The target is apolipoprotein M from Cypriniformes.

Target sequence: MLMNTLWGVVGSVMGLLYTGIQVMVPCLPPAPLSNDVISTDVYMGTWHFVAAAAWDEDDLKSFKTTDSSVLHIQKGTNGTLTATEGYRVGDKCQKNTWSYYISSVTEPFLFRTDFDAFVLIWDGKFVNCPSCIIIFLVDENEEASALLFARNEVTPDEVIQEFESKMECVLMDDVIKAPLKKGYCKLDEAA

Starting minibinder: MMSPPDARIAEKLARLLRKFEDKRRRKKRRRDDDDDDDDDDEAFRAFADFLQRLLQRILQKAAR

Predicted complex (target, then binder):
Amino acid sequence: MLMNTLWGVVGSVMGLLYTGIQVMVPCLPPAPLSNDVISTDVYMGTWHFVAAAAWDEDDLKSFKTTDSSVLHIQKGTNGTLTATEGYRVGDKCQKNTWSYYISSVTEPFLFRTDFDAFVLIWDGKFVNCPSCIIIFLVDENEEASALLFARNEVTPDEVIQEFESKMECVLMDDVIKAPLKKGYCKLDEAA
Amino acid sequence: MMSPPDARIAEKLARLLRKFEDKRRRKKRRRDDDDDDDDDDEAFRAFADFLQRLLQRILQKAAR
Repeated sequence: MLMNTLWGVVGSVMGLLYTGIQVMVPCLPPAPLSNDVISTDVYMGTWHFVAAAAWDEDDLKSFKTTDSSVLHIQKGTNGTLTATEGYRVGDKCQKNTWSYYISSVTEPFLFRTDFDAFVLIWDGKFVNCPSCIIIFLVDENEEASALLFARNEVTPDEVIQEFESKMECVLMDDVIKAPLKKGYCKLDEAA
Repeated sequence: MMSPPDARIAEKLARLLRKFEDKRRRKKRRRDDDDDDDDDDEAFRAFADFLQRLLQRILQKAAR
């Protein structure tokens, strides 16, 4: 039996809760991915929208009207990342393209071209889904939203529940799940 | 540099934190007295700590 089982169990648990467990506290957001990590092939390609949370009620209403969204991330020109979104409203798929400047390879900020809005990306381990990411968007008015994306087209309910729980930590109590009544758009089909 | 100046980023993070605190205060005022508030205070401290770490990275970069 290890020595720390005798005494140190109570003291060690309290110490871990105060100092060591601070790193592991479920509500504390992890460090966002740095830009050099996001820029690797691991994060490029297709991501499927699963759920969203937001501070702003208008953003929540917008998420409710969107049946599905699929996102394709690729490297752009001159230190940018390009995200192409195909989303469904009603029966129609539509396409948008977004570009973000990579602020610095060691920093996590992805700025829009106007520099008034940025995203941070959290590893899906934050919600017990290594094949997921969370895109945390801060707009020009400092309204925040969080978007859960997954590699797979089907995401277990347990992951969505964990996302809901974690988003309470940033005062996002309402989570809108993608309805997926008509499936994801194919990016070659989106306008 | 392609990114905004470090001072502008720090200012935006400060505004974000103030907006978060304002939303927390409004939520706290709407609750029953018995439905506490420890979770919202923990969330504020966690979010503030997160933003503080981002800010320290910026300040350490600027100090070099």

All structures and binding effects here are model predictions, and experiments might show something different.

## Candidate 1: positions 23 and 47

The binder received isoleucine in place of Lys23 and threonine in place of Phe47. Lys23, on its first helix, had rested on the target's Trp55 and formed a salt bridge with Glu143. Phe47, on its second, had packed against the target's Phe136 and Val170.

The candidate scored below the starting design, which remained the parent, the design on which further swaps were made. No reliable pose emerged, but losing either a charge pair or a large hydrophobic ring could have been costly.

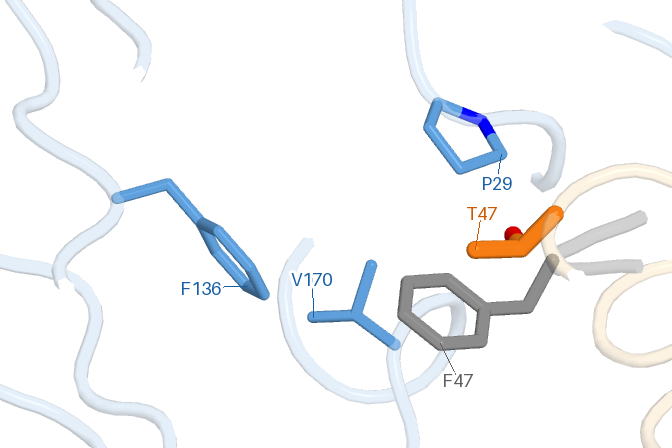
Threonine (new side chain, orange) in place of Phe47 (old, gray), with the target's Pro29, Phe136 and Val170 (blue). Throughout, dashed lines are the polar contacts of just the one model drawn; only those that persist from model to model count as bonds in the text.

## Candidate 2: along the first helix

This candidate had tyrosine in place of Arg15, isoleucine in place of Leu16, threonine in place of Lys19 and arginine in place of Lys23. Arg15 had paired with the target's Glu142, and both lysines with Glu143. Leu16 had touched the target's Trp55, Val138 and Glu142.

Computed binding went down sharply, and the parent stayed. The binder could not be placed with confidence. Possibly it missed the positive charges facing the glutamates, and isoleucine and threonine, which branch near the backbone, may have suited the helix less well.

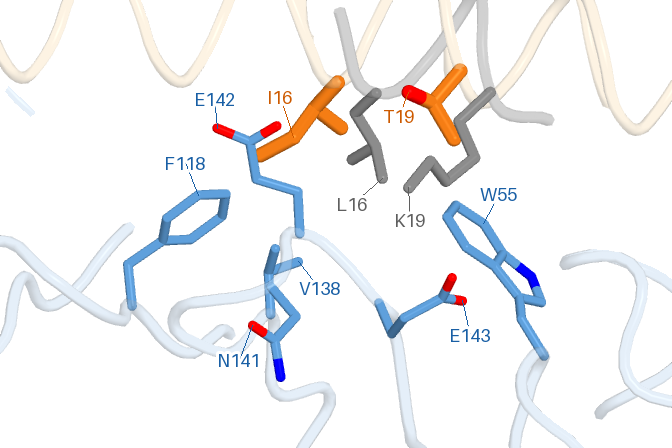
Isoleucine in place of Leu16 and threonine in place of Lys19, with the target's Trp55, Val138, Glu142 and Glu143.

## Candidate 3: positions 8 and 40

Next came tryptophan in place of Arg8, which had formed a salt bridge with the target's Asp116, and leucine in place of Asp40, which had no lasting target contact.

The pair was predicted to strengthen binding and became the parent. Trp8 packed on the target's Phe111 and Asp116, and Leu40 on Glu168. The broad ring may have buried enough surface to outweigh the salt bridge, though removing a negative charge near the target's Glu168 could also have helped.

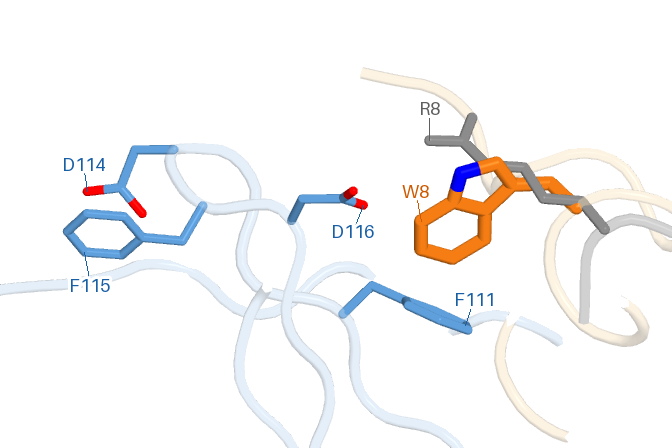
Tryptophan in place of Arg8, with the target's Phe111, Phe115 and Asp116.

## Candidate 4: positions 50 and 54

The second helix took glutamine in place of Phe50 and methionine in place of Leu54. Phe50 had leaned on the target's Pro32, while Leu54 only grazed Pro108 and Leu120.

This scored above the parent, and both swaps were kept. Gln50 packed on the target's Leu28 and hydrogen-bonded to the backbone of Pro29, while Met54 reached Pro32 and Phe109. A polar partner for the loop backbone and a longer, flexible neighbor were both plausible contributors.

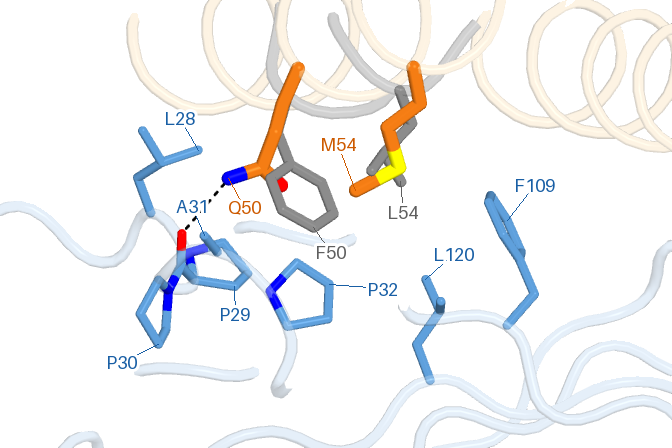
Glutamine in place of Phe50 and methionine in place of Leu54, with the target's Leu28, Pro29, Pro32 and Phe109.

## Candidate 5: positions 5, 6, 39 and 50

The swaps were asparagine in place of Pro5, glutamate in place of Asp6, alanine in place of Asp39 and tyrosine in place of Gln50. Of the old residues, only Gln50 had steadily engaged the target, at Leu28 and Pro29.

Computed binding went up, and all four were carried forward. Tyr50 lay along the target's Leu28, Pro29, Pro30 and Pro32, hydrogen-bonding to Trp122 and the backbone of Pro30. Tyrosine offers both a ring for prolines to stack against and a polar tip, which may explain the fit.

The credit could not be assigned, however. Although Glu6 made no steady contact, Asn5 met the target's Phe111, Ala39 met Met24, and the binder's Trp8 spread onto Asp116, Ala117 and Phe118.

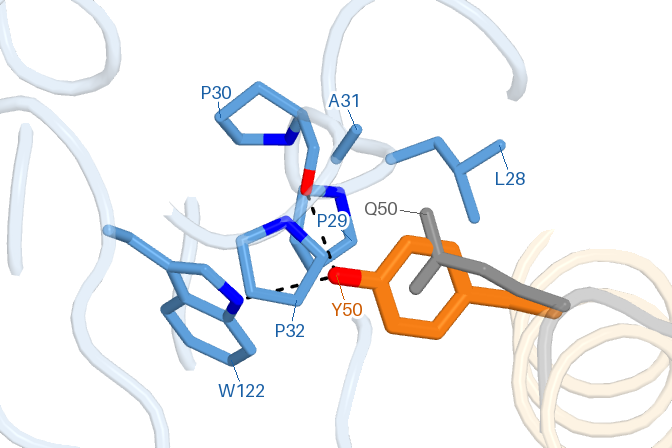
Tyrosine in place of Gln50, with the target's Leu28, Pro29, Pro30, Pro32 and Trp122.

## Candidate 6: positions 23 and 44

Arginine in place of Lys23 came with asparagine in place of Phe44. The lysine had contacted the target's Trp55 and Glu143, and the phenylalanine had covered Cys169 and Leu171.

The swaps were predicted to be tolerated, with about the same binding, and were not kept. Arg23 preserved lysine's contacts. Asn44 still touched the target's Leu171 and hydrogen-bonded to the backbone of Glu168 and Cys169, perhaps making up for the missing ring.

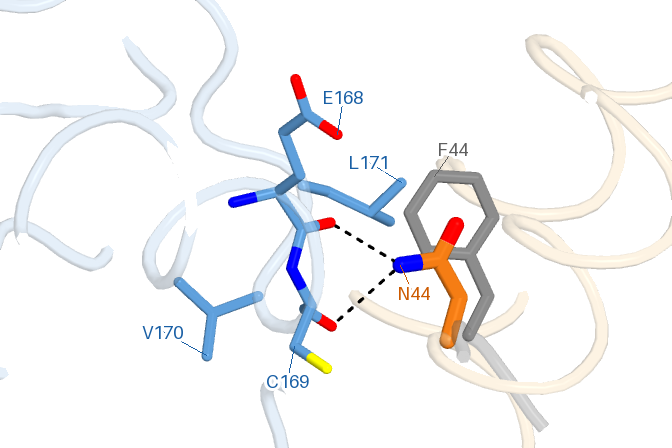
Asparagine in place of Phe44, with the target's Glu168, Cys169 and Leu171.

## Candidate 7: positions 9 and 16

Here the binder carried leucine in place of Ile9 and phenylalanine in place of Leu16. Ile9 had sat against the target's Phe109 and Phe111, and Leu16 against Trp55 and Val138.

The combination was predicted to impair binding and was dropped. Phe16 reached further, to the target's Phe136, Glu142 and Ala144, while Leu9 traded Phe111 for Thr106 and Phe118. The binder's Lys23 also lost its salt bridge, hinting that the extra bulk disturbed how the helix sat.

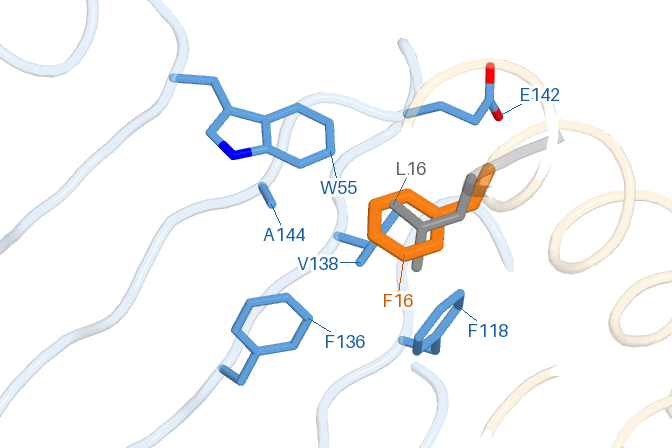
Phenylalanine in place of Leu16, with the target's Trp55, Phe136, Val138, Glu142 and Ala144.

## Candidate 8: positions 16 and 23

Phenylalanine in place of Leu16 returned, now with arginine in place of Lys23. Both old residues had touched the target's Trp55, with Leu16 also on Val138 and Lys23 paired with Glu143.

It scored below the parent, which was retained. Phe16 again gathered contacts, but the pose shifted, Arg23 made no salt bridge, and the binder's Trp8 left the target's Phe111 and Asp116. Since Arg23 had been tolerated in candidate 6, an oversized ring at 16 was the likelier cause.

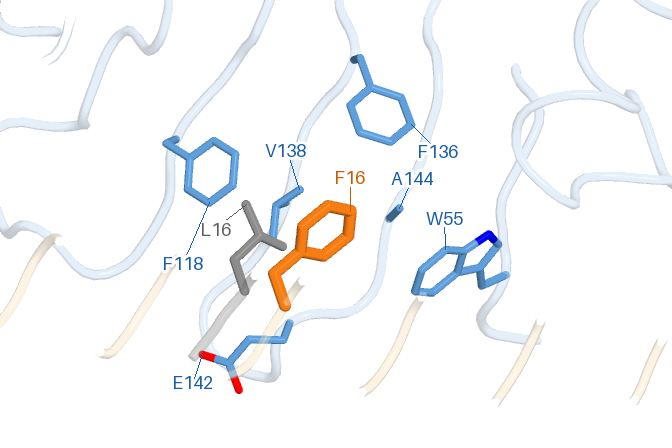
Phenylalanine in place of Leu16, with the target's Trp55, Phe118, Phe136, Val138 and Glu142.

## Candidate 9: positions 9 and 39

This one had methionine in place of Ile9, which had touched the target's Phe109 and Phe111, and threonine in place of Ala39, which had touched Met24.

Predicted binding weakened, so neither was kept. Met9 exchanged the target's Phe109 for Thr106, and Thr39 moved to Val25. Like leucine earlier, methionine held only one of isoleucine's aromatic partners, suggesting that shape mattered as well as hydrophobicity.

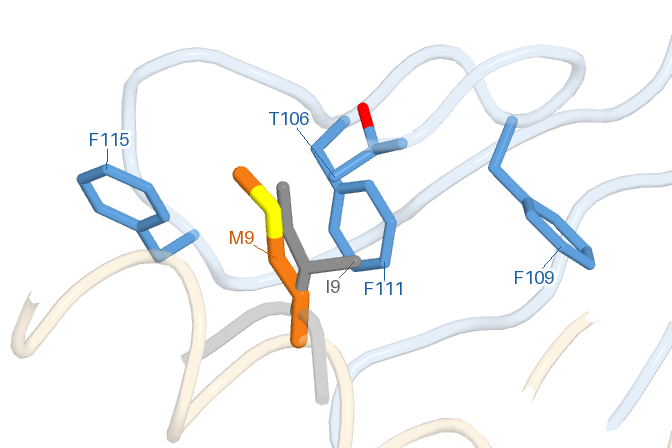
Methionine in place of Ile9, with the target's Thr106, Phe109 and Phe111.

## Candidate 10: positions 20 and 46

Leucine in place of Phe20 was paired with isoleucine in place of Ala46. Phe20 had spanned the target's Trp55, Val170 and Leu171, whereas Ala46 just brushed Leu28.

Computed binding went down, and the parent stood. Ile46 packed on the target's Pro26 and Leu28, but Leu20 fell short of Val170, and the binder's Ala43 and Phe44 lost Cys169. The smaller side chain at 20 may have left this patch underfilled.

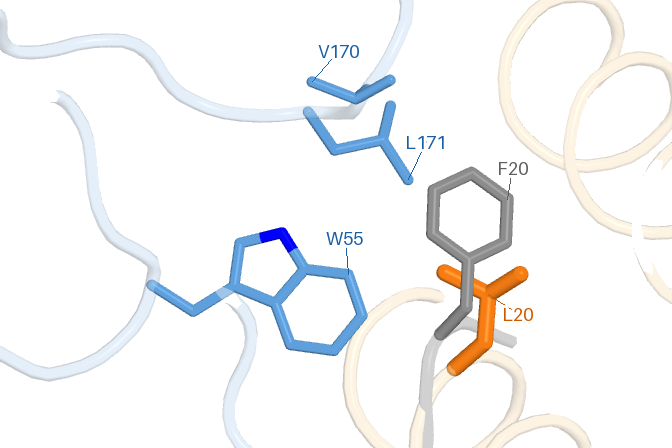
Leucine in place of Phe20, with the target's Trp55, Val170 and Leu171.

## Candidate 11: positions 19 and 50

The binder took glutamate in place of Lys19 and lysine in place of Tyr50. Lys19 had packed on the target's Trp55 and Glu142, paired with Glu143 and hydrogen-bonded to the Asn141 backbone. Tyr50 had engaged the target's proline-rich loop and Trp122.

This was predicted to be severely damaging and was discarded. With no trustworthy pose, the reasons were conjectural: Glu19 would face like charges, and Lys50 had no ring to offer the prolines.

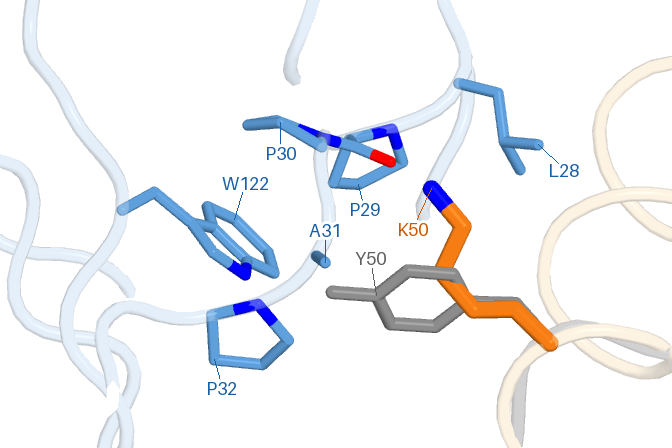
Lysine in place of Tyr50, overlaid on the parent's pose, with the target's Leu28 to Pro32 and Trp122.

## Candidate 12: positions 20, 40, 42 and 44

The swaps were tryptophan in place of both Phe20 and Leu40, proline in place of Glu42 and tyrosine in place of Phe44. Phe20 had contacted the target's Trp55, Val170 and Leu171, and Phe44 its Cys169 and Leu171. Leu40 and Glu42 had only skimmed the target's Glu168 and Met24, respectively.

The candidate scored far below the parent and was set aside. Its pose was uncertain. Larger rings may have crowded the interface, or proline, which cannot donate a backbone hydrogen bond, may have disrupted the second helix.

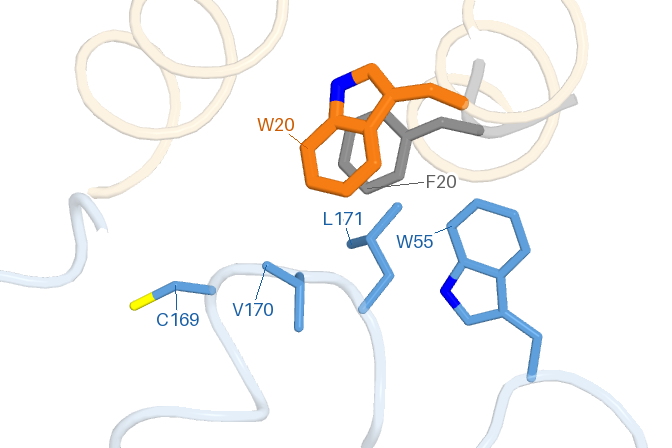
Tryptophan in place of Phe20, with the target's Trp55, Val170 and Leu171.

## Candidate 13: positions 8, 39, 44 and 47

This candidate combined aspartate in place of Trp8, leucine in place of both Ala39 and Phe44, and valine in place of Phe47. On the target, Trp8 had covered Phe111 and Asp116 through Phe118; Ala39 had touched Met24; Phe44, Cys169 and Leu171; and Phe47, Pro29, Phe136 and Val170.

Together they were predicted to weaken binding greatly, and none was kept. The pose moved. Leu44 held its predecessor's contacts, but Asp8 and Leu39 made no lasting ones, and Val47 reached only the target's Cys169. Losing the rings at 8 and 47 probably mattered most.

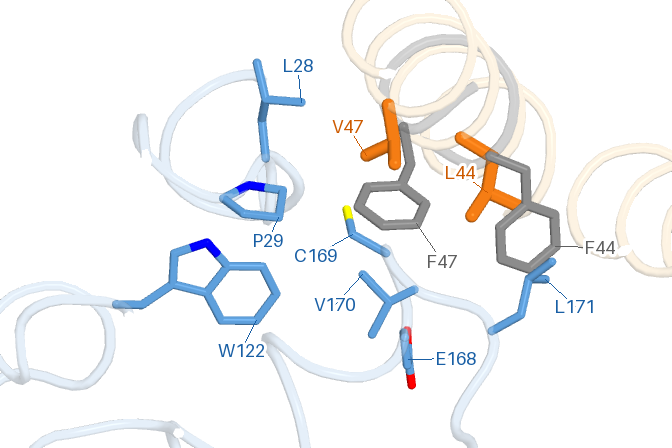
Valine in place of Phe47 and leucine in place of Phe44, with the target's Pro29, Cys169, Val170 and Leu171.

## Candidate 14: positions 20 and 47

Methionine in place of Phe20 accompanied tyrosine in place of Phe47. Both old rings had touched the target's Val170, with Phe20 also on Trp55 and Leu171, and Phe47 on Pro29 and Phe136.

The pair was predicted to impair binding, leaving the parent unchanged. Met20 kept only the target's Trp55, Tyr47 lost Phe136, and the binder's Tyr50 lost its hydrogen bond to Pro30. Methionine may have covered too little, or the added hydroxyl may have fitted poorly among nonpolar neighbors.

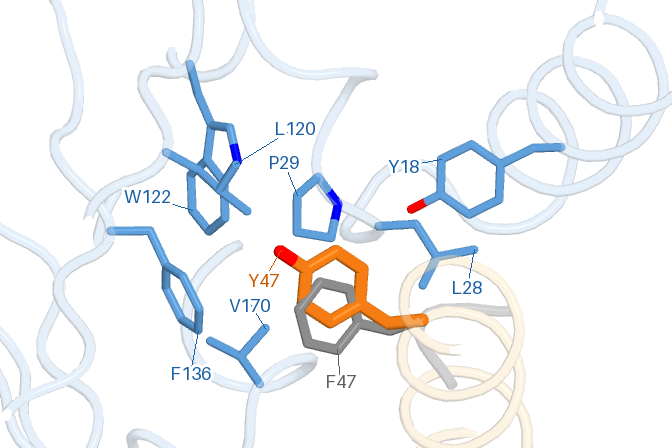
Tyrosine in place of Phe47, with the target's Pro29, Phe136 and Val170.

## Candidate 15: positions 23, 48, 50 and 63

The binder carried arginine in place of Lys23, leucine in place of Ala48, glutamine in place of Tyr50 and lysine in place of Ala63. Neither alanine had steady target contacts. Lys23 had engaged the target's Trp55 and Glu143, and Tyr50 its proline-rich loop and Trp122.

Computed binding fell steeply, and the swaps were dropped. Leu48 and Lys63 found no partners, Arg23 lacked the salt bridge, and Gln50 only grazed the loop, without the hydrogen bond it had made in candidate 4. This supported a role for tyrosine at 50, without isolating it.

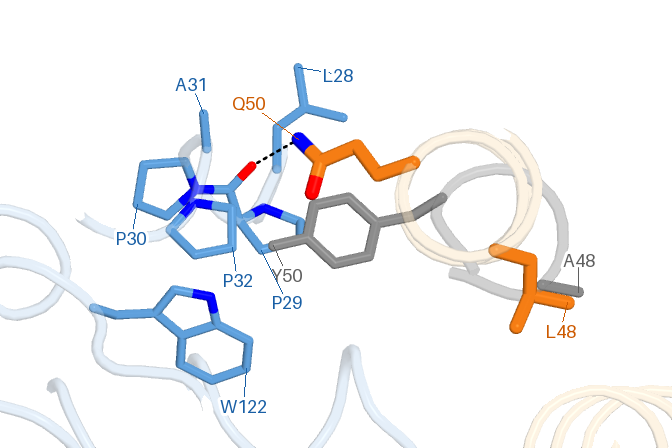
Glutamine in place of Tyr50 and leucine in place of Ala48, with the target's Leu28 to Pro32 and Trp122.

## Candidate 16: positions 5, 8, 23 and 47

The swaps were threonine in place of Asn5, tyrosine in place of both Trp8 and Lys23, and leucine in place of Phe47. Asn5 and Trp8 had shared the target's Phe111, with Trp8 also hydrogen-bonding to Asp116. Lys23 had paired with the target's Glu143, and Phe47 had packed on Pro29, Phe136 and Val170.

This scored far below the parent and was not kept. No dependable pose was available to explain it, though smaller side chains at 8 and 47 and the lost charge at 23 were all suspects.

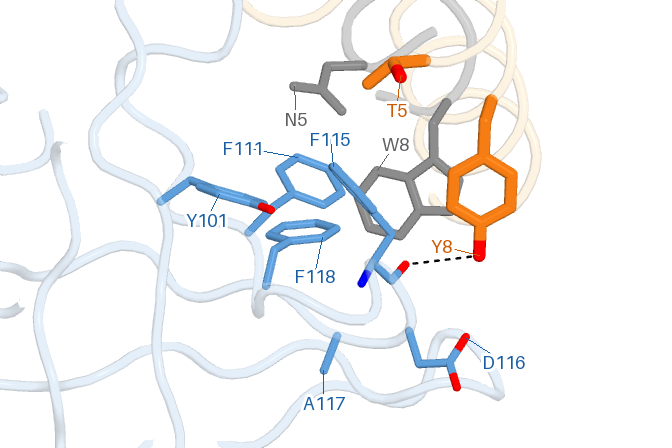
Tyrosine in place of Trp8 and threonine in place of Asn5, with the target's Phe111, Asp116, Ala117 and Phe118.

## What the target wants

Candidate 5 was the best overall, with a confidently modelled interface and predicted binding far above that of the starting design. It had accumulated Asn5, Glu6, Trp8, Ala39, Leu40, Tyr50 and Met54.

Final sequence: MMSPNEAWIAEKLARLLRKFEDKRRRKKRRRDDDDDDDALDEAFRAFADYLQRMLQRILQKAAR

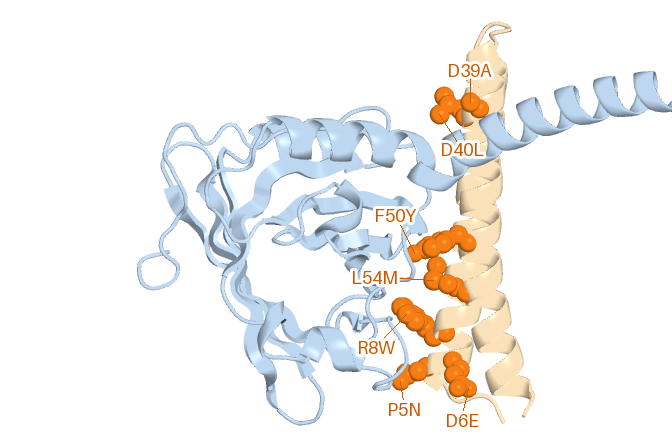
The final complex, with the target in pale blue, the binder in pale orange and side chains that differ from the start as orange spheres.

Swaps always came in groups, so preferences at single positions remained inferences. On the binder's first helix, the predictions favored tryptophan at 8 and isoleucine at 9 against the target's Phe109, Phe111 and Phe118 patch, with leucine at 16 and phenylalanine at 20 beside Trp55. Positive side chains at 12, 15, 19, 23 and 27 matched the target's Glu142, Glu143 and Asp173.

On the second helix, they favored phenylalanine at 47 against the target's Phe136 and Val170, and tyrosine at 50 for the proline-rich loop and Trp122. Met54 and Ile58 supplied further hydrophobic packing, while position 44 accepted a polar alternative.

The predictions argued against shrinking the rings at 8, 20, 47 or 50, enlarging Leu16, removing positive charges opposite the target's glutamates, or putting proline inside a helix. Extra contacts at one position were no guarantee of better computed binding when contacts elsewhere were lost.